# Mutating a minibinder against an AraC effector-binding domain

The target was an AraC effector-binding domain-containing protein from Eubacteriales.

Target sequence: MEIKLVNRDEITIGGNVVETSLDTCEKDLNELWNNFRYKSFDTVNLESNNGLYGLMWYTQDHRYCYLLGKEIRAKGENLDSLIIKKVPAARYAVVSVPKDMSIVQAWTLFFENVLPKNGYIPDSEHGLYFEYYDNEGYKTCELWTPVIEKKC

Starting minibinder: NPYSNGSSDAASQAGNDPRYNRKGMAEMQVAYIGAELKNDKVKEKLKDYAKEIDEAYELYEKIRAGKATEEEKKELYDKADELFEKYRQ

In silico complex, binder last:
Amino acid sequence: MEIKLVNRDEITIGGNVVETSLDTCEKDLNELWNNFRYKSFDTVNLESNNGLYGLMWYTQDHRYCYLLGKEIRAKGENLDSLIIKKVPAARYAVVSVPKDMSIVQAWTLFFENVLPKNGYIPDSEHGLYFEYYDNEGYKTCELWTPVIEKKC
Amino acid sequence: NPYSNGSSDAASQAGNDPRYNRKGMAEMQVAYIGAELKNDKVKEKLKDYAKEIDEAYELYEKIRAGKATEEEKKELYDKADELFEKYRQ
Repeated sequence: MEIKLVNRDEITIGGNVVETSLDTCEKDLNELWNNFRYKSFDTVNLESNNGLYGLMWYTQDHRYCYLLGKEIRAKGENLDSLIIKKVPAARYAVVSVPKDMSIVQAWTLFFENVLPKNGYIPDSEHGLYFEYYDNEGYKTCELWTPVIEKKC
Repeated sequence: NPYSNGSSDAASQAGNDPRYNRKGMAEMQVAYIGAELKNDKVKEKLKDYAKEIDEAYELYEKIRAGKATEEEKKELYDKADELFEKYRQ
């Protein structure tokens, strides 16, 4: 997987969230994805060319949160049914998931091999990483991790 | 339509359907934990917890070697959660 560095401004994601644990995350994420409804966004003011985001972070009371949603404009109506999460402005390392590799295998390779091989470490102050899916019926997935350079 | 995210094409046939492609999600989180335990900025901020970091890293290595029990995997997850909670304070 080839790495791309992207500086991105803060984005606001609205969607459905599950709080889960490493024991149950496979089941809980499968349920979240199966229950996801694009109709939930019919009355929401979306950003143009908006794909689907899978946001991941830790909470104090739970090991793992996953939010499945879309980038929204802050002044949209009918936001009451959505959980809103702000993704901080940061420098991101980005990779495309190869079509012959599962997304979980791609994440594992990204953290264990691709990042360190290219001189990057996760930006732990940020703590939020995500998947991005093209919403036009195409099968692409990108993995986004906030990074800092290792000191030389 | 739960499949309207574009997963109905060649990607879903290649095993990239995100609804069915979450097998091994715990292993991905182990990889993330390992990257953070090696992170020099994490180690510096948590220098008073160096023993706990070393213990967690030994569990990580045991898991990566395929030698850990399910209880040892849970032990890593609990240790990592405690350490990262302290890191965020």

Every structure and outcome here was predicted by computation, and none was measured.

## The N-terminal loop and the helices beyond it

The first design paired Asn16Asp with Ala35Thr. Between this variant and the baseline, our starting sequence, neither was predicted to be the better binder. Binder loop position 16 had no lasting contact either way. On helix 1, Thr35 kept alanine's packing against target Pro122 and hydrogen-bonded to the backbone of target Phe111, in a shifted pose. The baseline stayed.

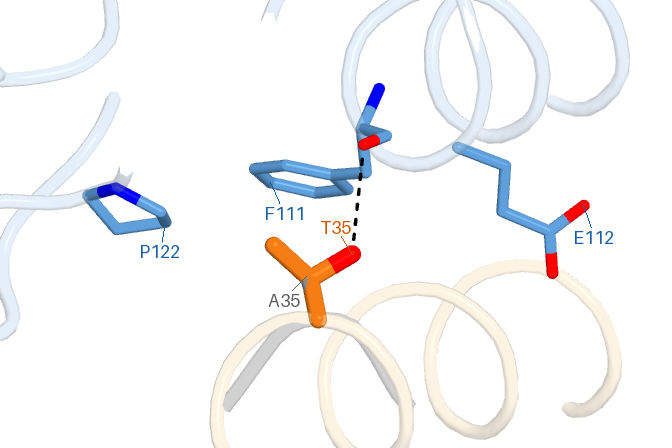
Ala35Thr beside target Phe111, Glu112 and Pro122, with the old side chain gray, the new one orange and target residues blue. Dashes in these pictures mark polar contacts in a single prediction; some don't hold up in repeat predictions, and the text doesn't count them.

Following Lys23Arg and Tyr77Glu, the binder was expected to hold about as tightly as the baseline. Loop position 23 lost target Glu26. On helix 4, Tyr77 had rested against target Leu22 and Arg63, whereas glutamate only grazed Leu22. The binder took a different pose, which may have offset those losses. Neither mutation was kept.

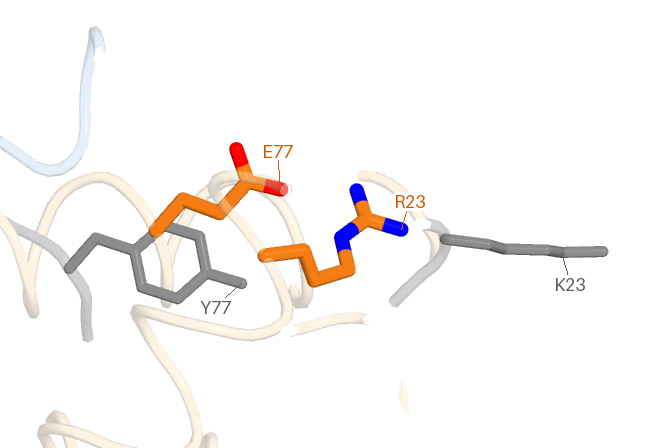
Tyr77Glu and Lys23Arg, with the old binder overlaid on the new pose.

Where Asp9Ala and Asn16Trp were made, modelled affinity was roughly preserved. Binder loop position 9 remained unengaged, but Trp16 reached a broad target patch including Val97, Ile103, Tyr133 and Tyr138. The pose shifted, and binder Lys45 lost its salt bridge to target Glu125. Extra packing did not guarantee a gain, and the baseline stood.

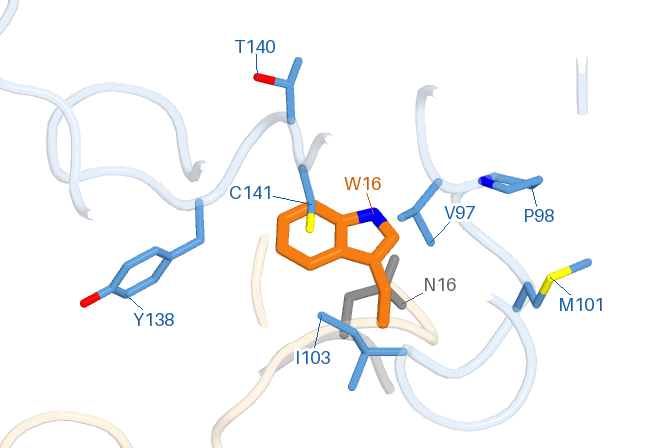
Asn16Trp among target Val97, Met101, Ile103 and Tyr138.

## Helix 1 and the loop leading into it

The design with Asn5Gly and Met28Gln was compared with the baseline, and its computed binding was judged better. Binder loop position 5 made no persistent contact before or after. On helix 1, Met28 had touched target Met56, Trp107 and Phe111; glutamine kept only Trp107, while binder Ala31 picked up Phe111. These contacts did not readily explain the gain, and neither mutation could be credited alone. Both entered the new baseline.

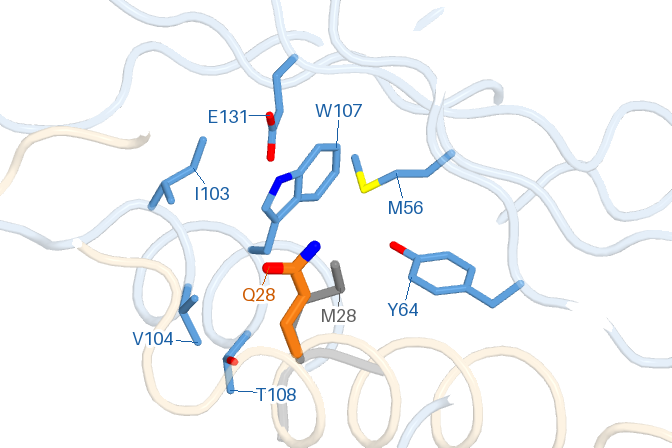
Met28Gln near target Met56, Tyr64, Trp107 and Glu131.

Tyr20Trp with Glu36Asp led to a predicted loss of affinity. In the binder's loop, Tyr20 had lacked a regular partner, while tryptophan settled against target residues including Val97, Ile103 and Tyr133 as the pose shifted. On helix 1, the shorter Asp36 kept the hydrogen bond to target Ser124 but lost target Pro122. That shortened reach, or the cost of accommodating tryptophan, may have been responsible. Both were dropped.

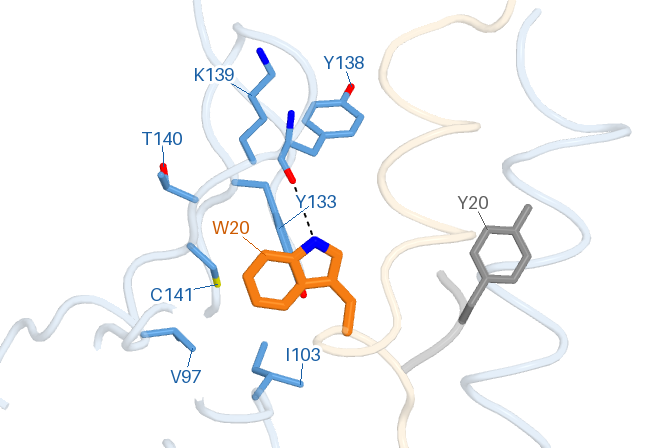
Tyr20Trp with target Val97, Ile103 and Tyr133, the old binder overlaid on the new pose.

Taken as a pair, Lys23Ile and Gly24Tyr were predicted to bind far less tightly than the baseline. Both original loop residues had only brushed target Glu26 and Val104, and the variant could not be placed reliably. Perhaps tyrosine found no room, or the loop needed glycine's backbone freedom, though losing lysine could also have mattered. The baseline was unchanged.

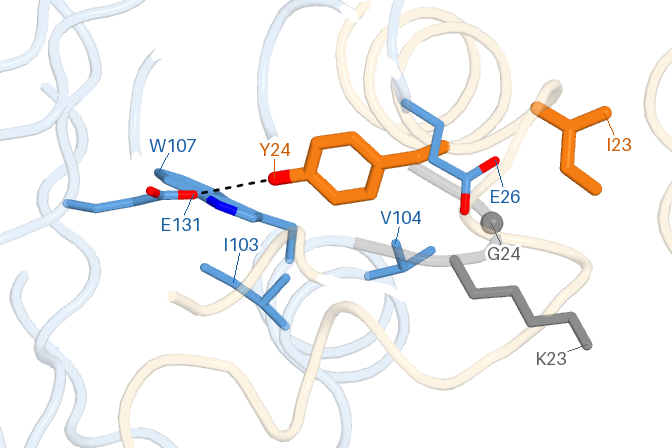
Gly24Tyr and Lys23Ile near target Glu26, Val104 and Trp107.

Next came Ala26Gly with Arg88Lys, and of the two designs the baseline was by far the better predicted binder. Ala26 on helix 1 had lightly touched target Leu22 and Cys25, and Arg88 on helix 4 had skimmed target Tyr58, Gln60 and Gly127. Such light contacts did not explain why the variant lacked a dependable pose, although glycine may have destabilized the helix. The pair was set aside.

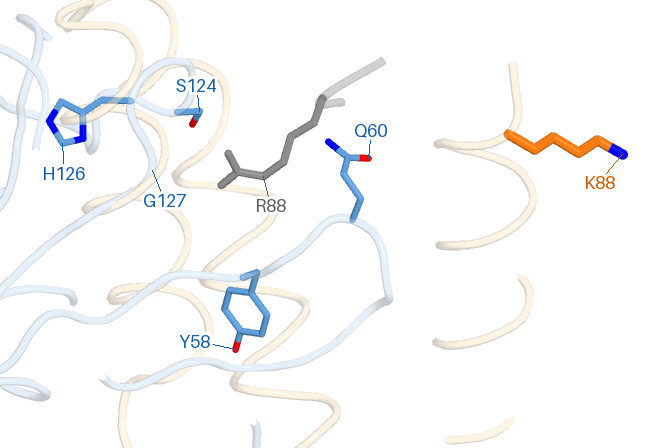
Arg88Lys near target Tyr58, Gln60 and Gly127, with the variant overlaid on the earlier pose.

## The loop facing target Glu131

Following Arg22Met and Glu85Gln, the binder was expected to bind far more weakly. In its loop, Arg22 had lain against target Leu29 and Asn30, hydrogen-bonded to target Tyr66 and Tyr133, and formed a salt bridge with target Glu131. Methionine offered length without the charge or hydrogen-bond donors. Glu85 on helix 4 had scarcely reached target Gln60, making arginine the likelier loss. No trustworthy pose emerged, and the baseline remained.

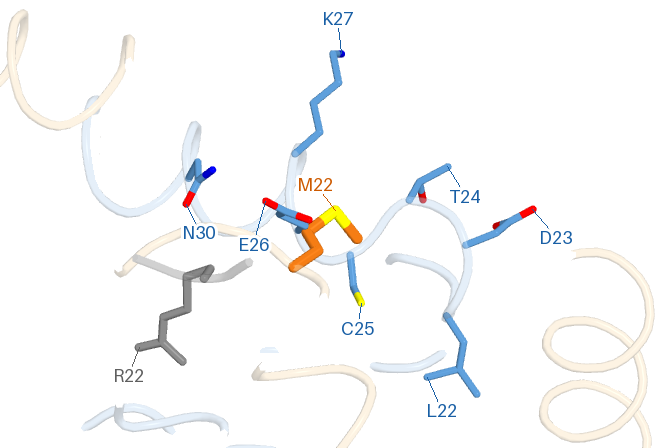
Arg22Met near target Cys25, Glu26 and Asn30, with the variant overlaid on the earlier pose.

Where Arg22Asn and Asp81Glu were made, computed affinity fell sharply. Asparagine could donate hydrogen bonds, but was neutral and probably too short for arginine's network. On helix 4, Asp81 had leaned on target His62, so lengthening it may have contributed. The binder's placement became uncertain, and neither mutation went forward.

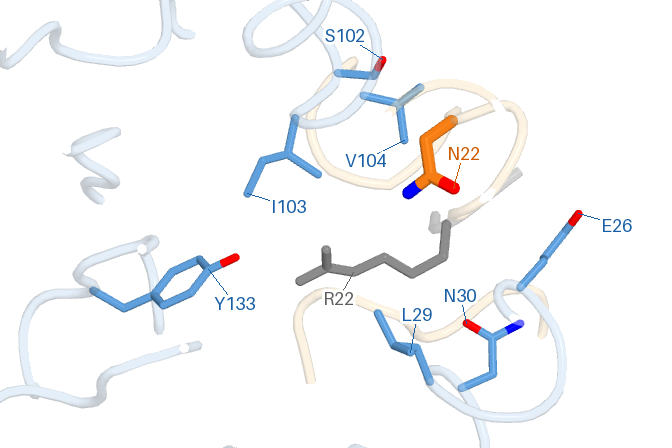
Arg22Asn near target Leu29, Asn30 and Tyr133, with the variant overlaid on the earlier pose.

Set against the baseline, the design with Arg22Ser and Ala35Val was judged far worse in predicted binding. Serine was smaller still and could form no salt bridge to target Glu131. Branched valine might also have crowded target Pro122, where binder Ala35 had sat. There was no convincing pose in which to check either idea, and both mutations were discarded.

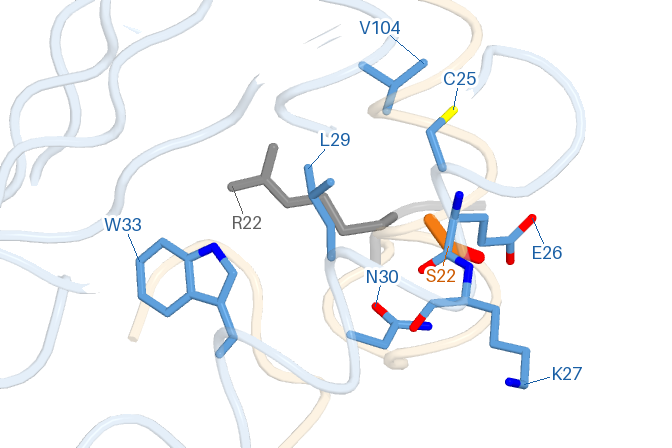
Arg22Ser near target Glu26, Leu29 and Trp33, with the variant overlaid on the earlier pose.

## Around target Tyr58 and the flanking contacts

Gln29Met with Lys47Pro brought a predicted gain in affinity. On helix 1, Gln29 had touched target Leu22 and Tyr64 and hydrogen-bonded to target Tyr64 and Tyr129. Methionine gave up those bonds and nestled against target Leu22 and Tyr58, suggesting that this patch suited a flexible, nonpolar side chain. Binder loop position 47 had no stable contact either way, but proline may have stiffened the loop. The pose also shifted, bringing binder Ala10 and Ser12 onto the target, so the credit could not be divided. This became the baseline.

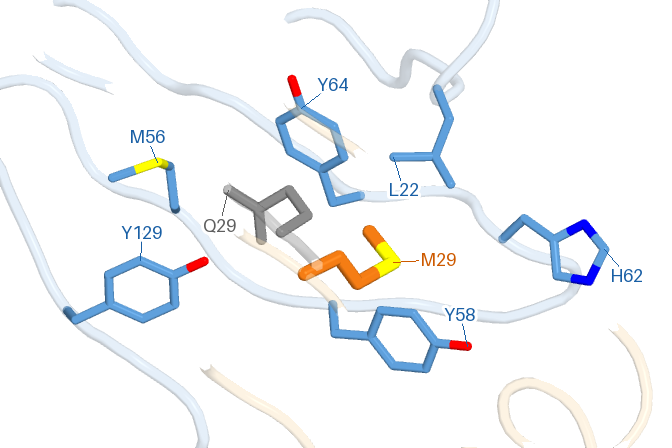
Gln29Met among target Leu22, Tyr58, Tyr64 and Tyr129.

Taken together, Arg22Gly and Lys41His gave a binder expected to hold far less tightly. Binder Gly22 lost arginine's links to target Tyr66, Tyr133 and Glu131. On helix 2, Lys41 had formed salt bridges with target Asp123 and Glu125 and rested on target Ile148, which histidine merely grazed. The pose shifted, and losing charge pairing at two sites plausibly caused the decline. The baseline held.

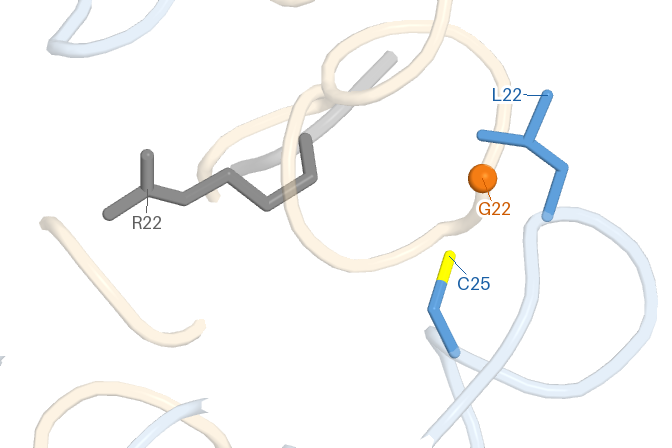
Arg22Gly near target Leu22 and Cys25, with the old binder overlaid on the new pose.

Between the baseline and the design carrying Tyr20Arg and Tyr32His, the better predicted binder was the variant. Binder Tyr20 had by now come to lie against target Tyr133 and Cys141; arginine lay against target Trp33 instead, an aromatic partner that could suit its positive charge. On helix 1, His32 retained tyrosine's contacts with target Phe111 and Tyr129, adding packing and a hydrogen bond to target Tyr58. Either mutation might have outweighed the contacts lost at binder positions 10 to 12. Both joined the baseline.

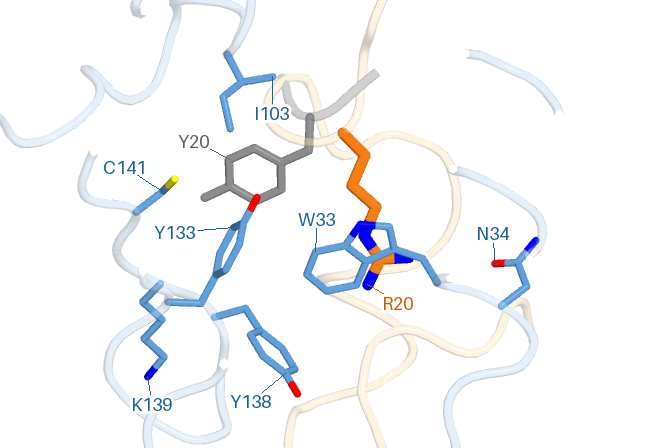
Tyr20Arg with target Trp33, Tyr133, Tyr138 and Cys141.

## The acidic surface at target Glu112, Asp123 and Glu125

Following Glu36Tyr and Arg64Tyr, binding was predicted to be far weaker. On helix 1, Tyr36 removed a negative charge near target Asp123, but sacrificed packing on target Pro122 and hydrogen bonds to target Ser124. On helix 3, binder Tyr64 still touched target Glu112, with a hydrogen bond replacing the salt bridge. Binder His32 also lost its bond to target Tyr58. The rings seemed poor substitutes for these polar links and were not kept.

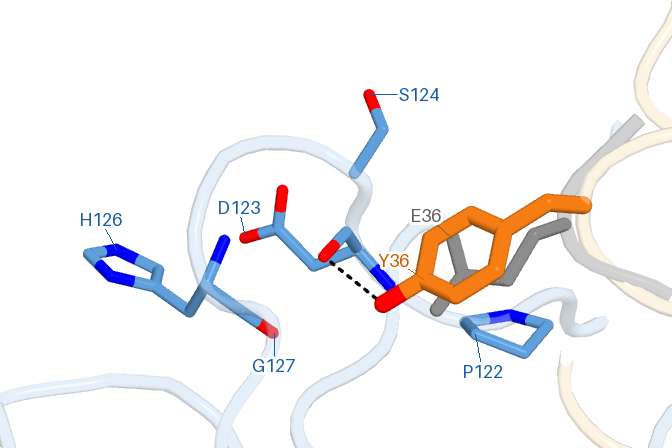
Glu36Tyr beside target Pro122, Asp123 and Ser124.

Where Lys41Phe and Arg64Gln were made, modelled affinity dropped steeply. Binder Phe41 found no lasting partner, forfeiting the salt bridges to target Asp123 and Glu125, while binder Gln64 offered target Glu112 only a hydrogen bond. The pose shifted too. Removing positive charge opposite an acidic surface was a likely cause, and the baseline stayed.

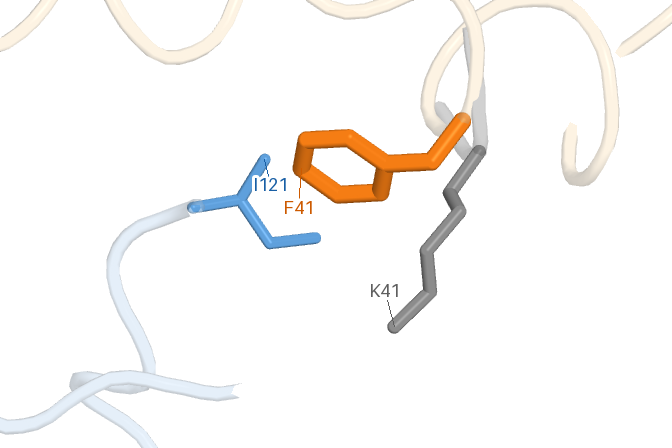
Lys41Phe near target Ile121, with the old binder overlaid on the new pose.

## The whole interface

The best design combined Asn5Gly, Tyr20Arg, Met28Gln, Gln29Met, Tyr32His and Lys47Pro, and its predicted binding was far better than that of the starting sequence.

Final minibinder: NPYSGGSSDAASQAGNDPRRNRKGMAEQMVAHIGAELKNDKVKEKLPDYAKEIDEAYELYEKIRAGKATEEEKKELYDKADELFEKYRQ

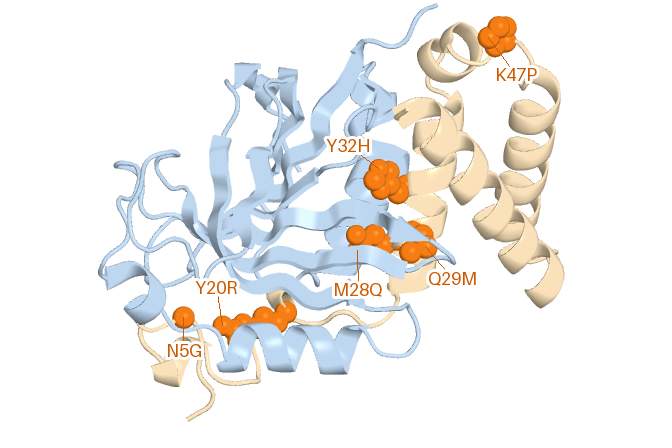
The final complex, with the target pale blue, the binder pale orange and side chains differing from the start as orange spheres.

So what did this target want? The predictions favored arginine at binder position 22, reaching target Glu131 and Tyr66. Every design that replaced it fared far worse, though each carried a second mutation. They also favored positive charges at binder positions 41 and 64, the first facing target Asp123 and Glu125, the second target Glu112.

Along helix 1, the favored combination placed glutamine at 28 against target Trp107, nonpolar methionine at 29 against target Leu22 and Tyr58, and hydrogen-bonding histidine at 32 beside that same tyrosine. A small alanine sufficed at 35, and glutamate at 36 reached target Pro122 and Ser124. In the loop, binder Arg20 met target Trp33. Each accepted mutation arrived with a partner, so its individual worth remained uncertain.

Within that limit, the predictions argued against neutralizing the salt-bridging residues, putting bulk at binder Gly24 or glycine at helical position 26, and assuming that a large aromatic side chain would help simply because it touched more of the target.